# Design review: a minibinder against a DUF4242 domain protein

The target is a DUF4242 domain-containing protein from Pseudonocardiaceae, possibly a single domain of it, and the starting design is a 79-residue minibinder.

Target sequence: MTDTAARLFLVECYLPGAQQDEVAAALRRVLAEGRGSTGFAGCLAIPVDDSYFCMLTGDAPDELELTFRRAGVPFERIVEATRVTPAPPVPPPTAPPVPHQGELPVPQQGERCAFRKV

Starting design: PFRVRPAVVVRSRGDPAAAIRELRRRAREFPPEVAEQAIRAFARALERYGGRAPVYAAIGENGRFEIFVDVAHLRRRRQ

Predicted structure:
Amino acid sequence: MTDTAARLFLVECYLPGAQQDEVAAALRRVLAEGRGSTGFAGCLAIPVDDSYFCMLTGDAPDELELTFRRAGVPFERIVEATRVTPAPPVPPPTAPPVPHQGELPVPQQGERCAFRKV
Amino acid sequence: PFRVRPAVVVRSRGDPAAAIRELRRRAREFPPEVAEQAIRAFARALERYGGRAPVYAAIGENGRFEIFVDVAHLRRRRQ
């Protein structure tokens, strides 16, 4: 199964005083209410805002909103978003490459496309 | 298991310089290398998307950061 099939949603939850285990329990209720169409992608605590920033996958924003309401978990905002991954560091240290130290380098450059992902 | 970690999050509001300053301010408690990488990525995303959509930057204590763009927000203007 590919890991990028579902739409990503950011859910800002204002939960003053909530501890990590309470938030985890709330998110388990959301996942149960989602009946397999809602997935968990992460959760961040933002103490200065008394908030939690939940990252979930799902089929549609209206469905996710209903899921939160049915789970009894309040939220401030549900936003569909995409991750923007920075490009890999452009100057990877390709010369000298040292996979096992002491190896003789430089057969050719055609293989270098694989290193760009590192 | 749900791992909830302390983080900072900044959402852009239409002034990229102000958003970057806010992220820099909130990132001061994180390792400088992570903060610098996050600020750079946020600035690039603001250049590409910031005039049309909110851009989010999140820095967590696990040494990771993420940048998100609101893809459905282009027409939602609240007053």

Every structure and binding outcome here comes from computation, not experiment. Target residues are always introduced with the word "target"; all others are the binder's.

The binder makes backbone hydrogen bonds along two target strands. On one side, R5 and A7 of strand 1 pair with target A45, while F2 and V4 in the preceding loop lie against a target helix and nearby strands. On the other, I67 and V69 of strand 3 and V71 of helix 3 pair with target V84, T82 and E80, respectively. Between these edges, V9, Y56 and F68 cover hydrophobic side chains of the target's sheet. Salt bridges join R26 to target D49 and E66 to target R83.

Each step modifies the baseline, the best design so far, and is judged against it.

## Strand 3, helix 1 and the N-terminal loop

Step 1, F68->E + V71->R, is expected to reduce affinity greatly, and the baseline stays. F68 normally rests on target L8, L10, M55 and R83, and V71 lies along target E80, A81 and T82. The variant cannot be placed reliably. Burying a carboxylate among leucines and methionine is a likely cost, but its effect cannot be separated from that of the arginine.

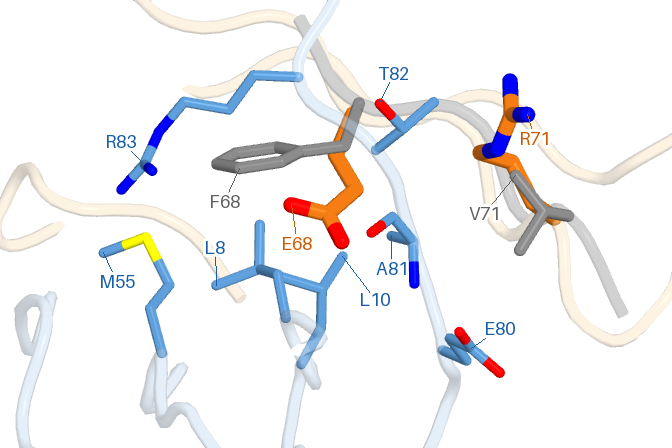
F68->E + V71->R laid onto the baseline pose, with old side chains gray, new ones orange and target residues, including L8, L10, M55 and E80, blue. Dashes in these pictures mark polar contacts in a single prediction; the description keeps to bonds found in a majority of the models.

In step 2, R26->S + V69->L, computed binding goes down and neither substitution is kept. Serine in helix 1 loses the salt bridge to target D49. L69 keeps the backbone bond to target T82 and adds packing there to its contact with target V84. Elsewhere, V4 gains target V23 and F2 loses target L27. The missing salt bridge is a plausible cause, though this pair does not isolate it.

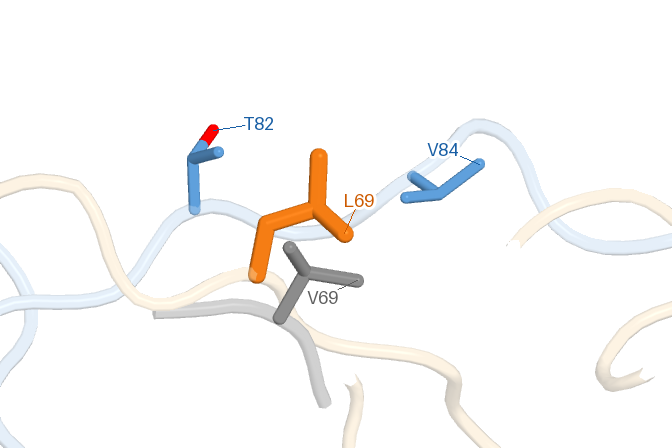
V69->L beside target T82 and V84.

Step 3, V4->F + A58->E, is predicted to be harmless but brings no gain, so the baseline stands. The ring at position 4 gives up target A45 and reaches target V23, A24 and L27. E58, on strand 2, settles against target L44, which alanine only grazes. Further packing appears elsewhere, but R13 also approaches the like-charged target R77, so gains and costs may cancel.

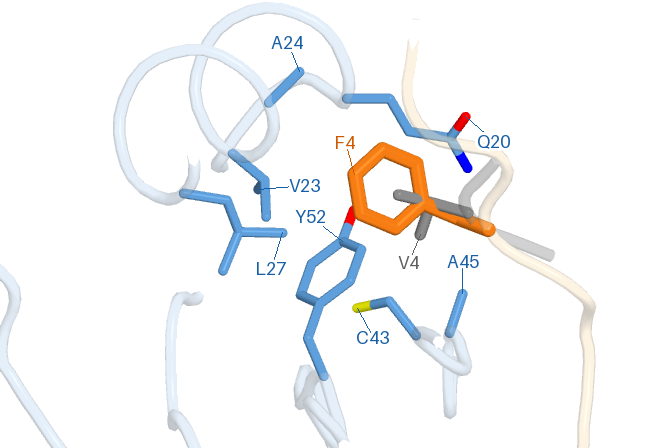
V4->F among target Q20, V23, A24, L27, C43, A45 and Y52.

## The end of strand 3 and loop position 4

For step 4, D70->R, the predicted effect is strongly negative, and aspartate stays. D70 ends strand 3 against target V79; with arginine there, no dependable pose emerges. The longer side chain may be hard to fit, and its positive charge may be unwelcome near target R77, which already has the binder's R11 close by.

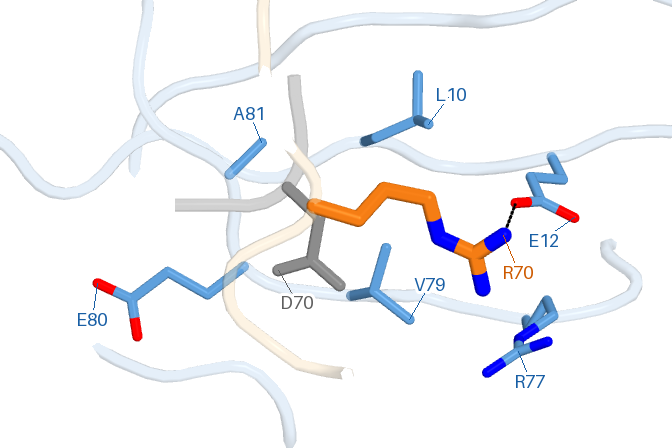
D70->R with target L10, E12, R77, V79, E80 and A81.

Step 5, D70->F, is inferior by the score and is dropped. Phenylalanine touches target V79 just as aspartate does, so the contacts do not explain the loss. Together with the arginine result, it suggests that this position prefers a short or acidic side chain despite its hydrophobic neighbor.

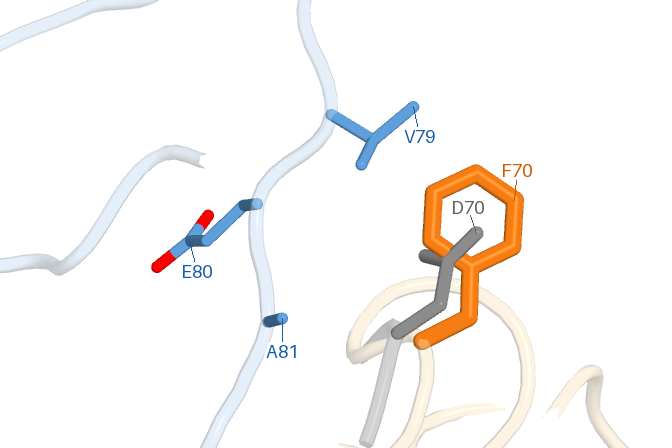
D70->F next to target V79, E80 and A81.

Step 6, V4->Q + V69->F, is predicted to be very harmful and is set aside. In the baseline, V4 fits among target Q20, C43, A45 and Y52, and V69 leans on target V84. The variant's placement is uncertain. A polar amide in a largely apolar niche, or a bulky ring on the paired strand, could each be responsible.

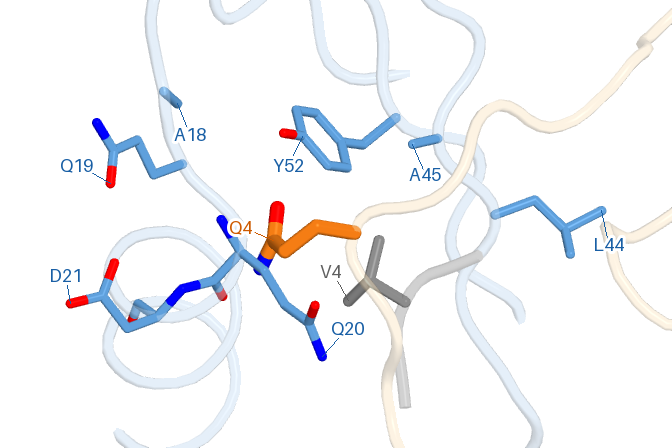
V4->Q laid onto the baseline pose, near target Q20, L44, A45 and Y52.

## The sheet face, salt bridges and strand pairing

Step 7, Y56->F, leaves computed binding about level, and tyrosine is retained. From strand 2, either ring covers target L10 and F53, and phenylalanine also meets target V79. The aromatic ring appears to do the useful work on this hydrophobic face, with little net contribution from the hydroxyl.

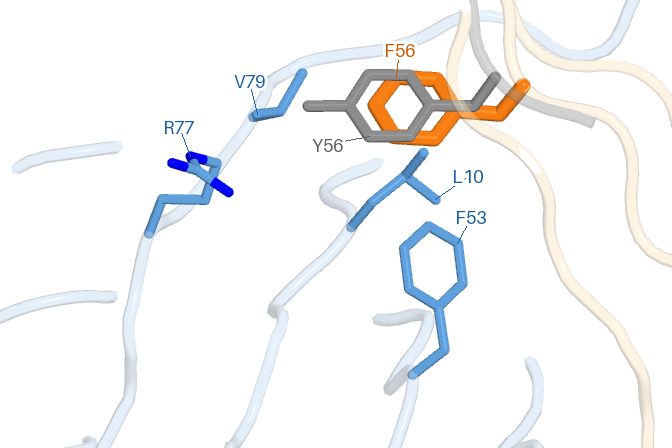
Y56->F with target L10, F53, R77 and V79.

Step 8, R26->E, is expected to reduce affinity, so arginine remains. The salt bridge to target D49 disappears, and glutamate finds no lasting partner. Because this substitution comes alone, it supports the reading of step 2: a positive charge on helix 1 probably helps by complementing the target's aspartate, which another acid would repel.

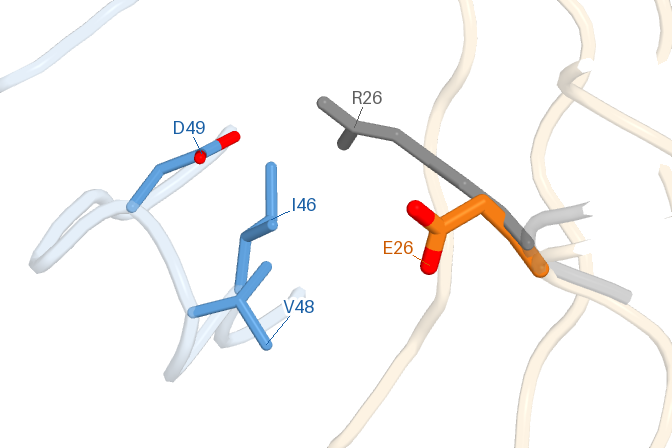
R26->E opposite target I46, V48 and D49.

The predicted effect of step 9, V69->I + V71->L, is neutral, and the baseline is unchanged. The backbone bonds to target T82 and E80 persist. I69 rests on target T82 as well as V84, while L71 covers the same stretch as valine, target E80 to T82. These sites seem to accept slightly larger aliphatic side chains without profiting from them.

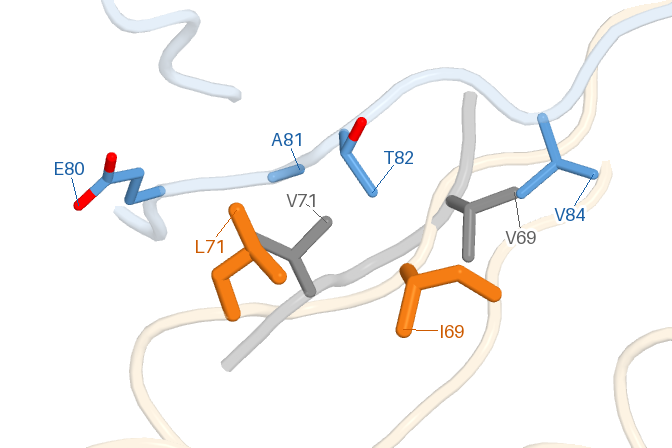
V69->I + V71->L along target E80, A81, T82 and V84.

With step 10, E66->W + V71->H, computed binding goes down sharply and the pair is discarded. Tryptophan cannot reproduce the salt bridge from E66 to target R83, and histidine puts a polar ring where valine lies against target E80, A81 and T82. Either change could unsettle the strand pairing, but the variant has no trustworthy pose to show which.

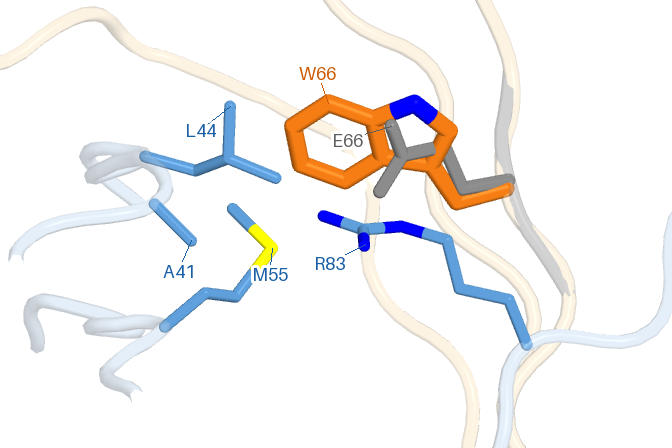
E66->W laid onto the baseline pose, with target A41, L44, M55 and R83.

## The N-terminal loop against the target helix

Step 11, F2->Y, is about equal by the score and is not adopted. Phenylalanine lies among target A24, L27, R28, L31 and F40, and tyrosine keeps all of these except target A24. Farther off, F65 picks up target T85. The patch beside the helix apparently tolerates a hydroxyl on the ring.

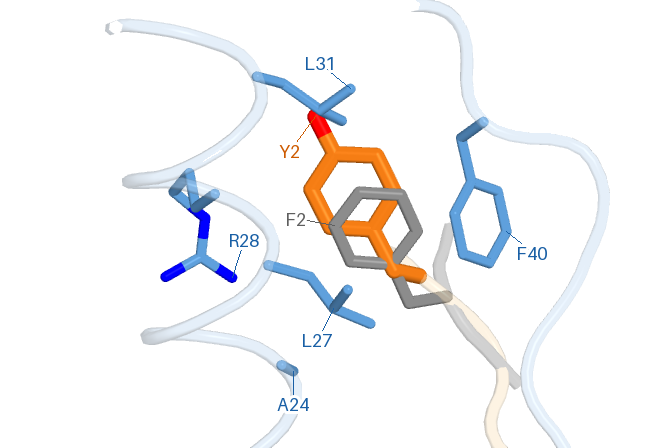
F2->Y against target A24, L27, R28, L31 and F40.

Step 12, R3->E, is expected to enhance affinity and becomes the baseline. This loop residue is peripheral: arginine only brushes target C43, and glutamate only brushes target F40 and C43. Such faint contacts do not account for the gain. A change in the loop's conformation or in longer-range electrostatics is possible.

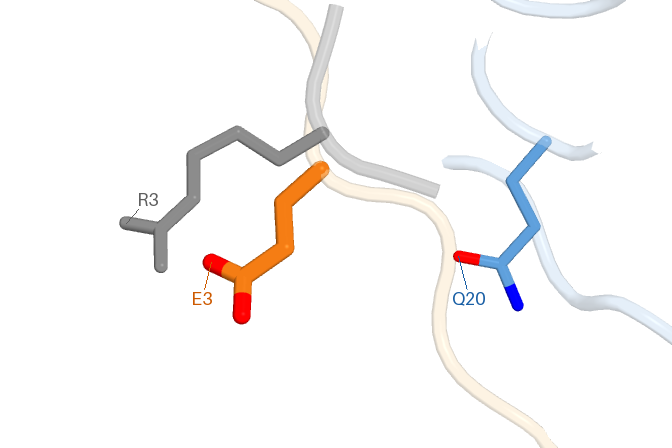
R3->E with target Q20.

## Strand 3 side chains and helix 3

Step 13, F68->L + R75->L, is predicted to be harmful and is not carried forward. L68 still meets target L10 and R83, but trades target L8 and M55 for target A81 and T82. In helix 3, L75 loses arginine's salt bridge to target E80, along with its unfavorable closeness to target R7. Thinner coverage of the hydrophobic patch would fit step 1, though the lost salt bridge may also matter.

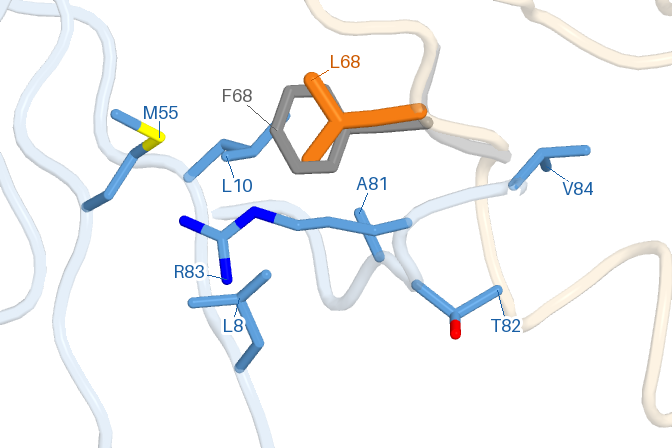
F68->L with target L8, L10, M55 and A81 to V84.

Step 14, I67->K, is far inferior by the score, and isoleucine stays. Lysine preserves both the backbone bond and the packing with target V84, so the contacts alone leave the drop unexplained. One possibility is that a branched, apolar residue steadies the strand and suits a valine neighbor much better than a flexible, charged one.

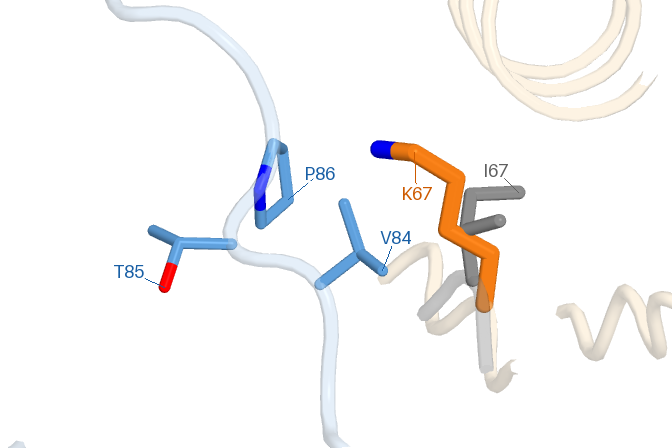
I67->K near target V84, T85 and P86, with the old binder laid onto the new pose.

## The N-terminus, strand 1 and the charged positions

Step 15, P1->S + P6->R, is predicted to be helpful, and both substitutions join E3 in the baseline. Position 1 only skims target R28, before and after. In strand 1, P6 hardly reaches target Q20 and A45, whereas R6 lies against target P47. That packing may help, as may removing a proline from a pairing strand, but neither substitution is tested alone.

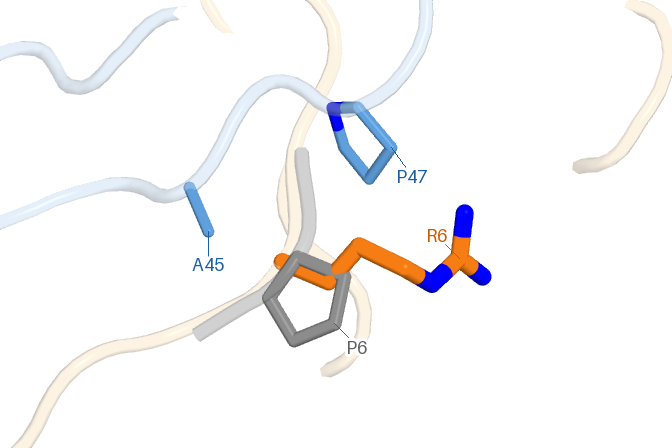
P6->R beside target A45 and P47, with the old binder laid onto the new pose.

In step 16, F2->L + E3->K, computed binding goes up and the pair enters the baseline. L2 holds target A24, L27, R28 and F40 but no longer reaches target L31. K3, like glutamate, stays at the fringe of target F40 and C43. The pose shifts, so the smaller leucine may let the binder seat differently. The credit cannot be divided, and since both E3 and K3 appear in improved designs, no simple charge rule follows.

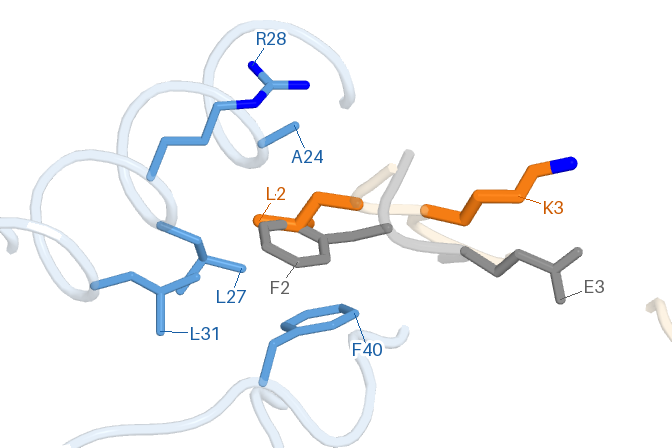
F2->L + E3->K with target A24, L27, R28, L31 and F40.

Step 17, L2->R + R26->D, has a strongly negative predicted effect and is rejected. The pose moves, and neither new residue keeps a stable hold on the target. R2 leaves the mostly apolar patch around target L27 and F40, while D26 forfeits the salt bridge to target D49. The result agrees with the earlier losses at position 26, and releasing the loop probably adds to the damage.

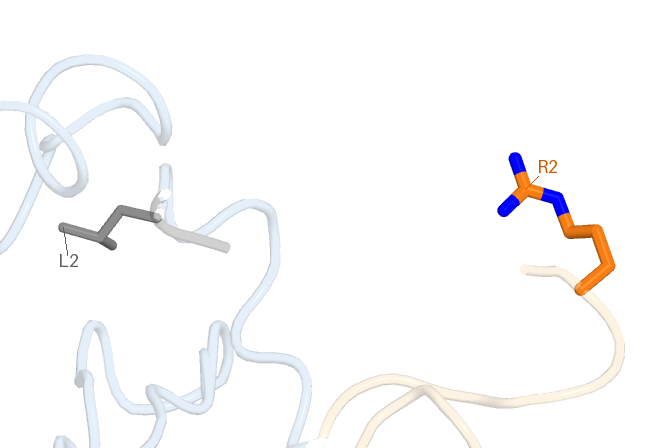
L2->R with the old binder laid onto the new pose and no target residue near enough to draw.

Step 18, V4->D + D70->Y, is expected to reduce affinity severely, leaving the baseline in place. No reliable pose is found. Aspartate brings a charge into valine's niche by target C43, A45 and Y52, and tyrosine puts a large ring beside target V79. Both echo earlier unfavorable variants, although their shares here are unknown.

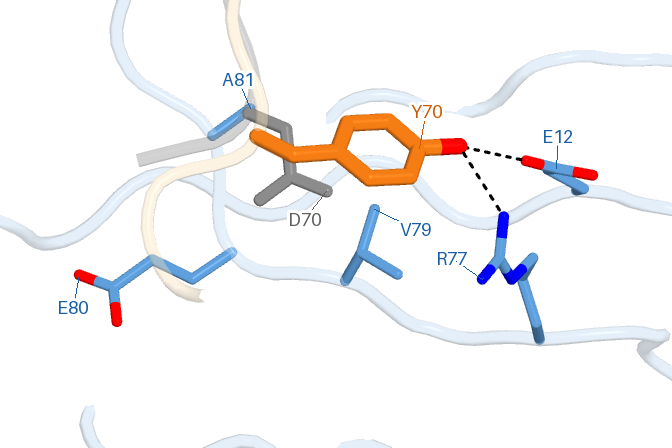
D70->Y with target E12, R77, V79, E80 and A81.

## The whole interface

The best design is the baseline from step 16, carrying P1->S + F2->L + R3->K + P6->R relative to the start. It is far superior to the starting design by the score, and its interface is predicted with confidence.

Final design: SLKVRRAVVVRSRGDPAAAIRELRRRAREFPPEVAEQAIRAFARALERYGGRAPVYAAIGENGRFEIFVDVAHLRRRRQ

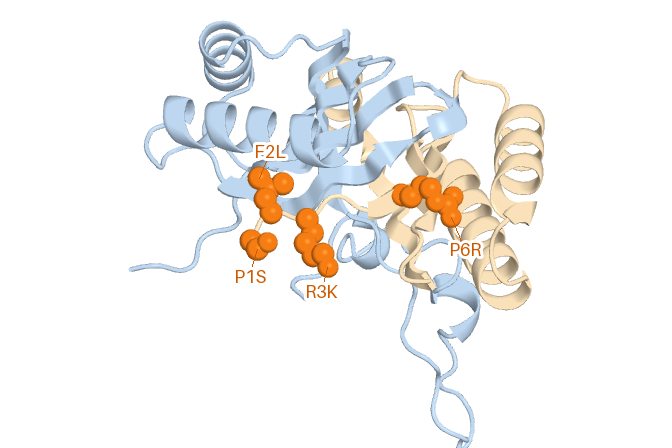
The final complex, with the target pale blue, the binder pale orange and the side chains that differ from the start as orange spheres.

All the retained substitutions lie near the N-terminus. In the final model, R5 makes backbone bonds to target C43 as well as A45, and Y56 forms a hydrogen bond to target E12.

The predictions favor a binder that pairs with both target strands, around target A45 and along target E80 to V84, and covers the hydrophobic face between them. That means aliphatic residues at 67, 69 and 71, either tyrosine or phenylalanine at 56, and probably phenylalanine at 68 to reach target L8 and M55. A7 and V9 also sit on this face but are untested. In the loop, the favored side chains are hydrophobic: leucine or an aromatic at 2, and valine or phenylalanine at 4. Serine at 1 and arginine at 6 are favored together over the prolines, while position 3 accepts either charge.

Among the charged positions, the predictions support keeping R26 opposite target D49 and aspartate at 70. The salt bridges from E66 to target R83 and from R75 to target E80 also look worth keeping, though that evidence comes only from paired substitutions. The clearest things to avoid are lysine at 67, an acid at 26 and large side chains at 70. Designs with charged or strongly polar residues at 2, 4, 68 or 71 also fare poorly in the predictions, in each case alongside a second substitution.